The binder, a nanobody, covers a largely helical surface of a bacterial group 1 truncated hemoglobin. Acidic side chains are plentiful there, interspersed with small hydrophobic residues, amides and arginines, and a loop borders the helices.

Target sequence: MSKLFEKIGGRDAVNAAVDVFYNRVLADTRIKHFFEGIDMAAQRRKQIMFLTYAFGGPNTYDGKGMREAHEALVAQGLSDEHFDAVVENLGATLQELGVADELIQEAAAIAESTRLDVLLK

Starting nanobody: QVQLQESGGGLVQAGGSLRLSCTTSGFTFGIYAMSWFRQAPGEEREFVGAISYSGSSTDYADSVKGRFTISRDNAKNTFYLQMNSLKTEDTAVYYCARLYNANDPDGPDVWGQGTQVTVSS

Folding the sequences together gives this model.
Amino acid sequence: MSKLFEKIGGRDAVNAAVDVFYNRVLADTRIKHFFEGIDMAAQRRKQIMFLTYAFGGPNTYDGKGMREAHEALVAQGLSDEHFDAVVENLGATLQELGVADELIQEAAAIAESTRLDVLLK
Amino acid sequence: QVQLQESGGGLVQAGGSLRLSCTTSGFTFGIYAMSWFRQAPGEEREFVGAISYSGSSTDYADSVKGRFTISRDNAKNTFYLQMNSLKTEDTAVYYCARLYNANDPDGPDVWGQGTQVTVSS
């Protein structure tokens, strides 16, 4: 468990962030179509896992599973611009919740570390 | 204190080039999307272009596509606008602006003071 996870507010921060983040993503015309038309409870659970990891939480990164989970999205055209849009929405979510920029930068760096697996590069 | 400071404006003949710079301080530059806007006398501010936090994605107004290029150097906390093939209708005050989301041109939360670009025939 990282110092980032504790500083950012731990599980309570993830719970506060998940609905804000999801609503921002569904409003973002660049990426909303990757998130529409699917089981909302399952999608919310995936966002909780993502936010927990990006906040430096205790979950384990699975690069192979990450690649497999995104194969269909990449086939649909998921690219660097969409990845950037997601990280921008993570940052905006944390800003809305009052998280200091320094901590947002750490979370964004963790999210950034997944780019190659998410985009099958 | 969050600050954006434009430079590089001036007088240039039609067909010429200018490079504008926006230096930033007081915030974590590398997690924000950035944009250029411009305002001619008696007109509303008009979107010129934006760049994602990573620099991987850019967007431009139709009126400047192919002539203007936006770039950023996150190590220097600096954001640029290269303007080529300038026209008299490009005469305006140019502003750099910070965005939460590059997709929302109505969303700048911090503005620079502006730099004058004058294109003579």

All structures and binding outcomes described here are computed predictions, not measurements. Residues are numbered sequentially along each chain rather than by an antibody scheme, and every mutation is in the binder.

## Candidate 1: S52F

S52F replaces a CDR2 serine that lies against target D84 and hydrogen-bonds to it. Relative to the starting design, the predicted effect is strongly negative. No reliable pose emerges, but a phenyl ring cannot supply the hydrogen bond and is probably too bulky for so close an approach.

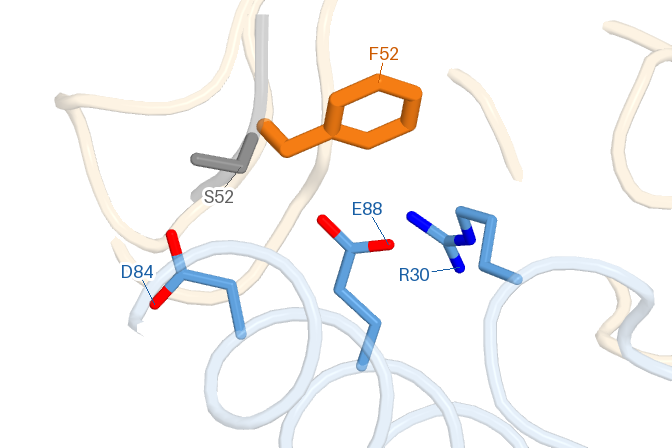
S52F laid onto the earlier design's pose near target R30, D84 and E88, with the old side chain gray, the new one orange and target residues blue. The close-ups each come from a single predicted structure, whose polar contacts are dashed; the description keeps to bonds found in a majority of the models.

## Candidate 2: N103S

N103S shortens a CDR3 asparagine that hydrogen-bonds to target T29 and rests on target R30. This candidate is a poorer predicted binder than the start. Its placement is uncertain; serine may be too short to hold the target loop in this background.

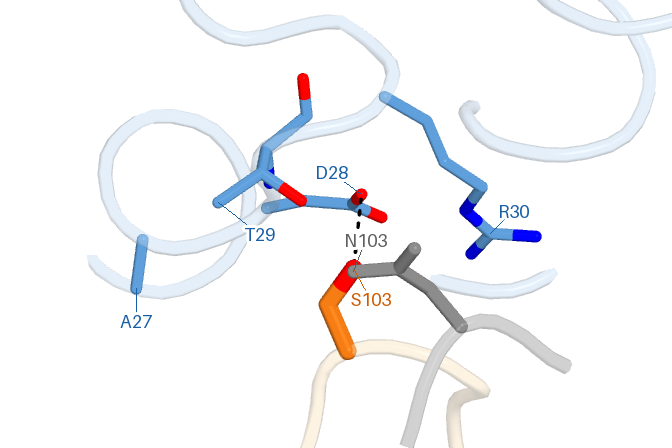
N103S beside target A27, D28, T29 and R30.

## Candidate 3: L99S

L99S changes a CDR3 leucine that has no consistent contact with the target. The predicted effect is positive, and the candidate becomes the running best. Serine makes no lasting contact either, but the interface shifts. Binder T28 gains a hydrogen bond to target Q105, and binder S56 engages target D80 and D84, while some contacts with target D28, D101 and I104 lapse. The benefit is presumably indirect, arising from how the binder loops settle.

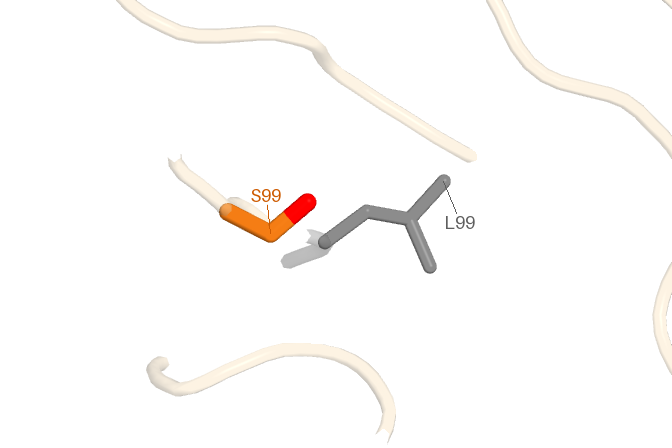
L99S, with no target residue near enough to draw.

## Candidate 4: I31F

I31F places an aromatic ring in CDR1, where isoleucine touches target Q105. The result is a much better predicted binder, and the mutation joins L99S in the running best. The phenylalanine lies across target Q105, A108, A109 and E112, and its backbone hydrogen-bonds to that glutamine. Binder Y100 also bonds to target Q105, as binder T28 lets go. The small alanines likely leave a shallow nonpolar patch that a broad ring covers well.

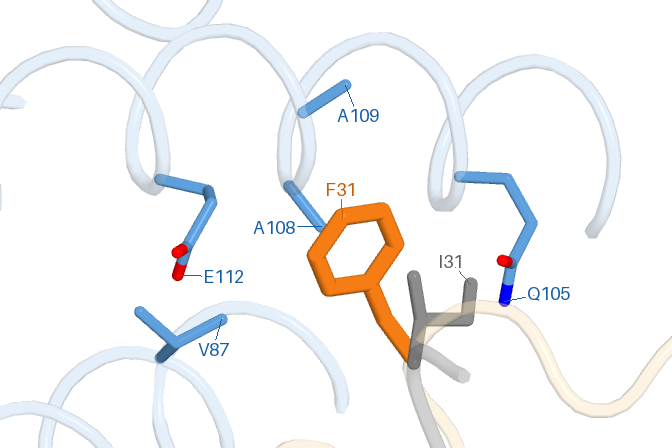
I31F with target V87, Q105, A108, A109 and E112.

## Candidate 5: S99G

S99G removes the side chain of the newly introduced serine, which has no regular target partner. The predicted effect is large and negative. Glycine also stays clear of the target, yet binder Y100 loses contacts with target Q95 and D101, and binder N101 loses its bond to target R30, although binder Y53 picks up target E88. Glycine may make CDR3 too flexible, whereas serine could preserve its shape without the bulk of leucine.

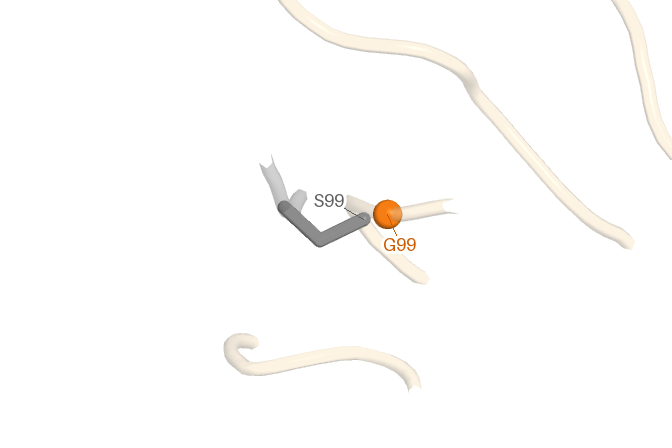
S99G, with no target residue in drawing range.

## Candidate 6: F29L

F29L exchanges a CDR1 phenylalanine without persistent target contacts for a smaller hydrophobic residue. Predicted binding is essentially unchanged, and the running best stands. Leucine likewise finds no partner, while binder Y32 trades its hydrogen bond to target D101 for packing against target Q105.

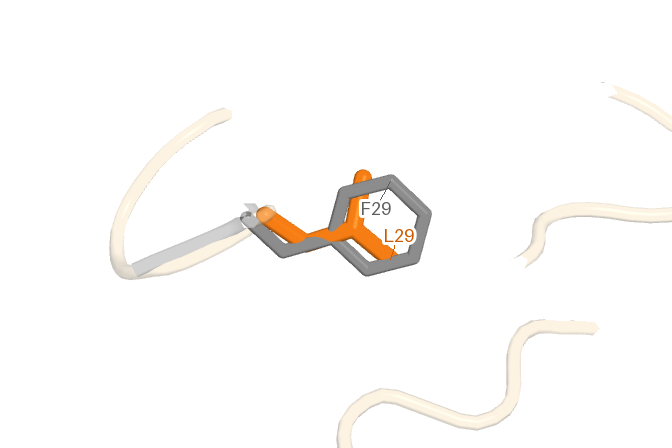
F29L, with no target residue close enough to show.

## Candidate 7: F29Y

F29Y adds a hydroxyl to the same noncontacting ring. The predicted effect is neutral, so phenylalanine stays. Tyrosine remains off the interface, and binder Y32 makes the same trade. Position 29 seems to tolerate these substitutions because it does not engage the target.

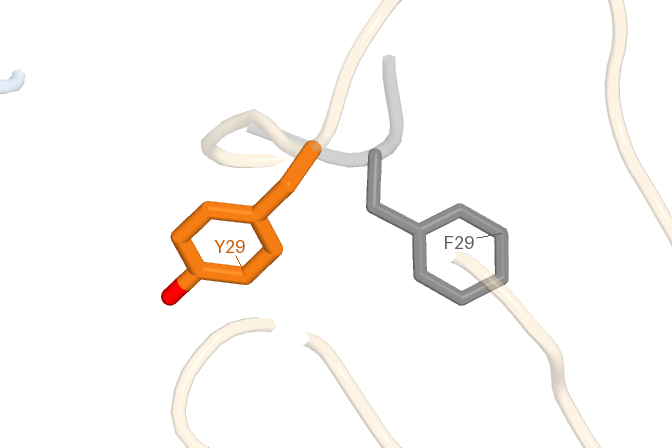
F29Y, with no target residue near enough to appear.

## Candidate 8: F31V

F31V puts a small branched residue in place of the ring spanning target Q105, A108, A109 and E112. This is a far poorer predicted binder than the running best. Valine reaches only target Q105 and A108, and the backbone hydrogen bond disappears. New bonds from binder T28 and Y32 to target Q105 do not compensate. Like isoleucine, valine probably covers too little of the helix.

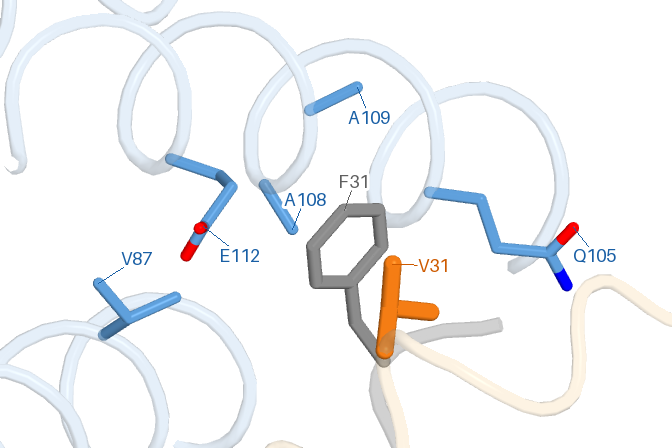
F31V with target V87, Q105, A108, A109 and E112.

## Candidate 9: Y100V

Y100V replaces a CDR3 tyrosine that sits on target G91, A92, Q95 and I104 and hydrogen-bonds to target D101 and Q105. The predicted effect is sharply negative. Valine retains only the packing against target G91 and Q95, and binder F31 loses its backbone bond. Tyrosine appears to suit this site because its ring covers the space over glycine and alanine while its hydroxyl can reach polar partners.

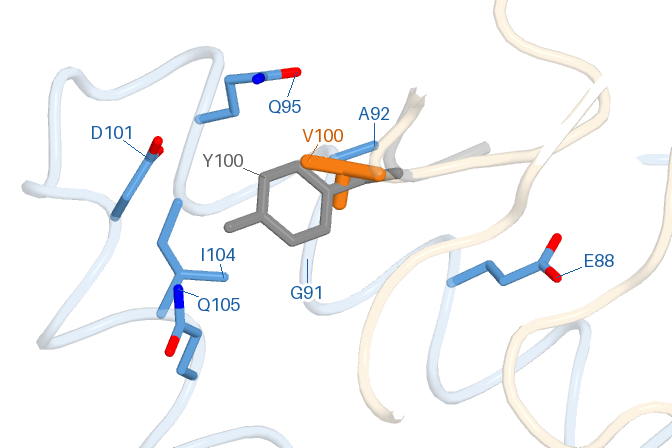
Y100V among target E88, G91, A92, Q95, D101, I104 and Q105.

## Candidate 10: N103S

N103S is now made in the L99S+I31F background, where the asparagine only grazes target D28 and R30. Predicted binding stays about level, and the mutation is not kept. Serine hydrogen-bonds to target R30, while binder Y32 loses its bond to target D101. The contrast with candidate 2 suggests that replacing the asparagine costs little when it is already loosely engaged.

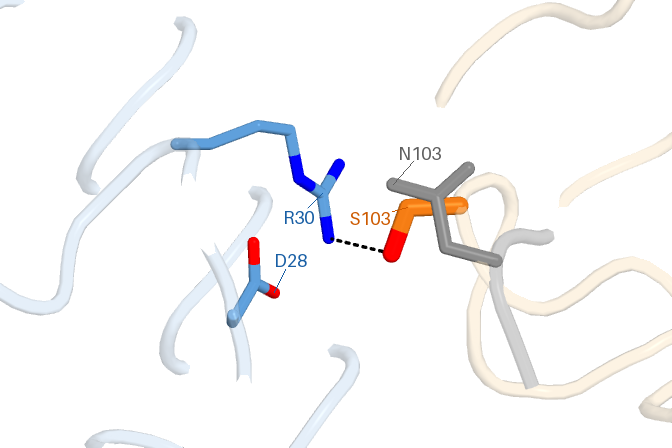
N103S beside target D28 and R30.

## Candidate 11: N101R

N101R introduces a positive charge where a CDR3 asparagine hydrogen-bonds to target R30 and N89 and leans on target E88. The predicted effect is negligible, leaving the running best in place. Arginine keeps the contacts with target E88 and N89 and forms a salt bridge with target D28, but it also approaches target R24 and R30. Attraction and repulsion may roughly cancel.

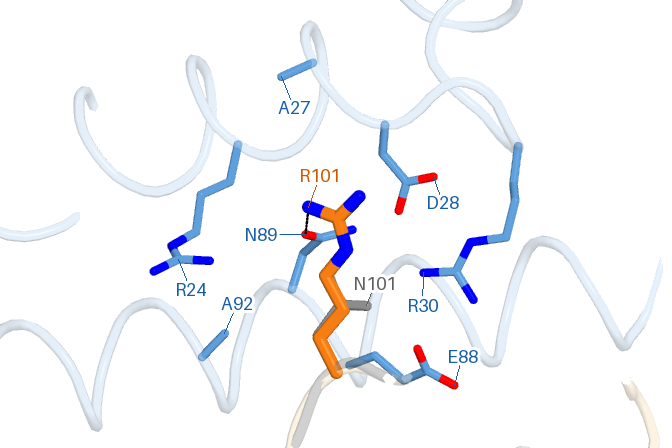
N101R among target R24, D28, R30, E88 and N89.

## Candidate 12: N101Q

N101Q lengthens the same asparagine, the partner of target R30, E88 and N89, by one methylene. The candidate is a better predicted binder and becomes the running best. Glutamine still rests on target E88 but hydrogen-bonds to target R24 instead, and binder N103 now bonds to target D28 and R30 and packs against the latter. A longer neutral amide plausibly reaches into this patch of mixed charge without the repulsion that arginine meets.

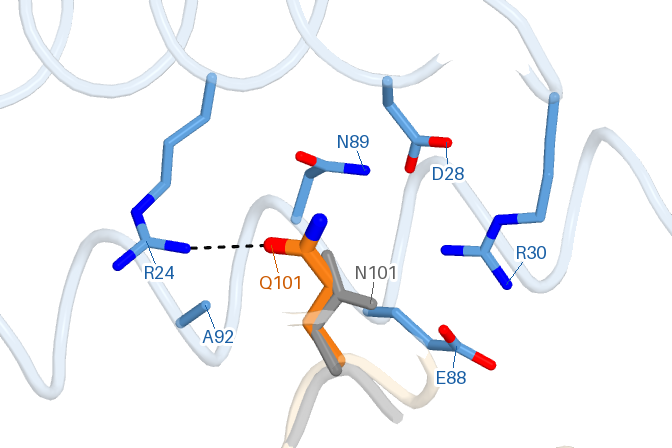
N101Q among target R24, D28, R30, E88, N89 and A92.

## Candidate 13: Y53H

Y53H alters a CDR2 tyrosine that lies on target D84 and V87 and hydrogen-bonds to target E112 and R115. A strongly negative predicted effect follows. The complex has no dependable pose, but the smaller imidazole probably cannot span both groups of target residues.

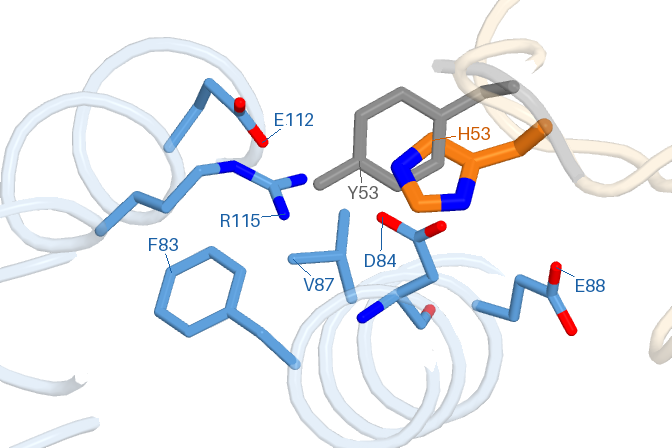
Y53H with target F83, D84, V87, E88, E112 and R115.

## Candidate 14: S52R

S52R substitutes a long cationic side chain for the serine bonded to target D84. The candidate is a much poorer predicted binder and cannot be placed with confidence. Although arginine complements the acidic surface in charge, this result and S52F together suggest that there is room only for a small residue.

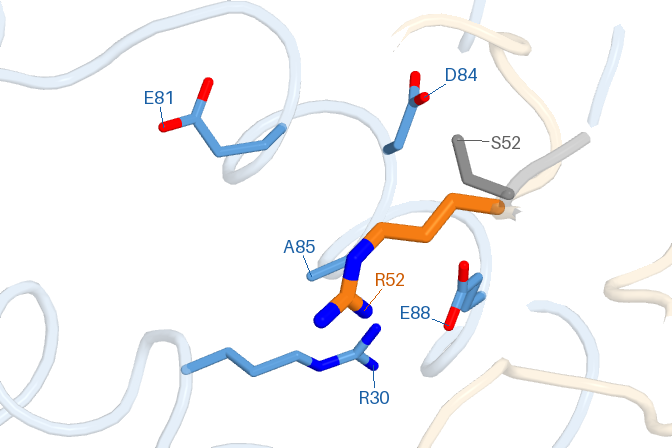
S52R laid onto the earlier design's pose near target R30, E81, D84, A85 and E88.

## Candidate 15: N103D

N103D converts the amide now bonded to target D28 and R30 into a carboxylate. The predicted effect is negative. Aspartate loses those bonds and sits near the like charges of target D28 and E88. Binder A102 also loses its backbone bond to target E88, although binder Q101 gains bonds to target D28 and N89. Charge repulsion is the likely cost.

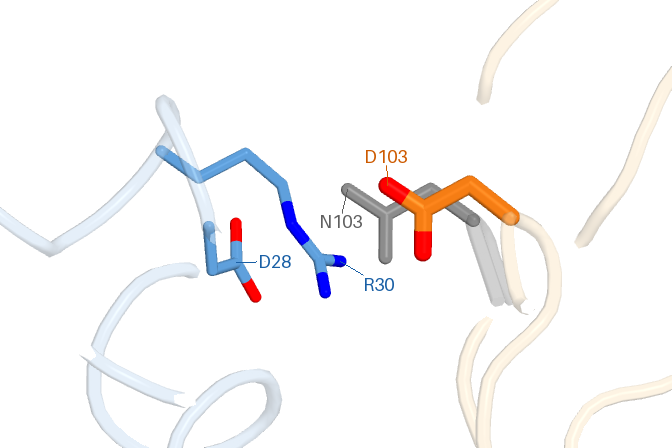
N103D beside target D28 and R30.

## Candidate 16: S54L

S54L replaces another CDR2 serine that hydrogen-bonds to target D84. It yields a far poorer predicted binder, with no well-defined pose. Leucine lacks the hydroxyl and may crowd the target carboxylate with nonpolar bulk.

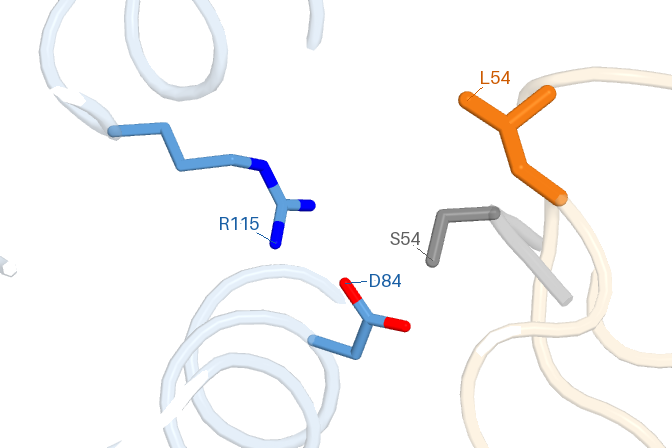
S54L laid onto the earlier design's pose near target D84 and R115.

## Candidate 17: Y53N

Y53N puts a short amide in place of the tyrosine linking target D84 and V87 with target E112 and R115. The predicted effect is strongly negative. No trustworthy pose is available, but as with histidine, hydrogen-bonding ability seems insufficient without the length and ring surface of tyrosine.

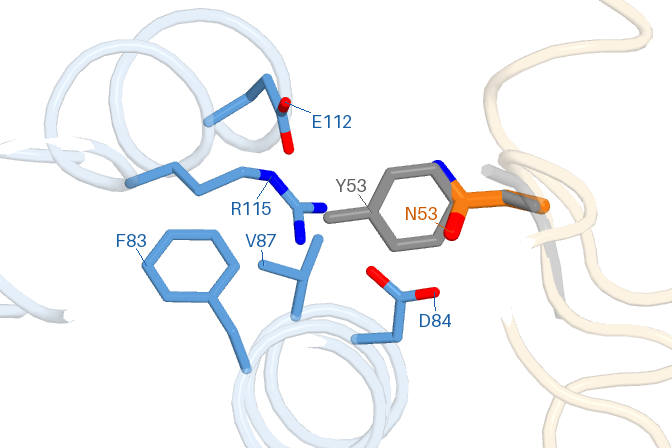
Y53N laid onto the earlier design's pose near target F83, D84, V87, E112 and R115.

## The final design

The best design overall is candidate 12, which carries I31F+L99S+N101Q. It is a much better predicted binder than the start, and its interface is modelled with confidence.

Final nanobody: QVQLQESGGGLVQAGGSLRLSCTTSGFTFGFYAMSWFRQAPGEEREFVGAISYSGSSTDYADSVKGRFTISRDNAKNTFYLQMNSLKTEDTAVYYCARSYQANDPDGPDVWGQGTQVTVSS

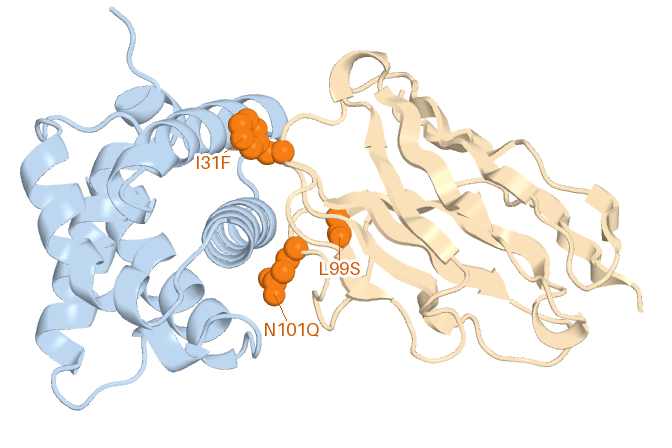
The final complex, with the target pale blue, the binder pale orange and the side chains of I31F+L99S+N101Q as orange spheres.

## What the predictions favor against this target

The predictions favor large aromatic binder residues laid across the target helices. Binder F31 covers the patch at target A108 and A109, binder Y100 combines packing near target G91 with hydrogen bonds, and binder Y53 reaches from target D84 and V87 to E112 and R115. Every smaller residue tried at these positions gives much poorer predicted binding.

Around target D84, the preference is for small hydrogen-bond donors, namely serines at binder positions 52 and 54. Bulky replacements are best avoided, even one of complementary charge. Near target R24, D28 and R30, neutral polar side chains do well: glutamine at binder position 101 and asparagine at 103. Arginine at the former brings no predicted gain, and aspartate at the latter is unfavorable. In the final model, binder R98 and D104 also form salt bridges with target D101 and R24, respectively, though no mutation tests them.

Away from direct contact, binder position 29 accepts leucine or tyrosine, whereas position 99 favors serine over both leucine and glycine, probably through its influence on the shape of CDR3.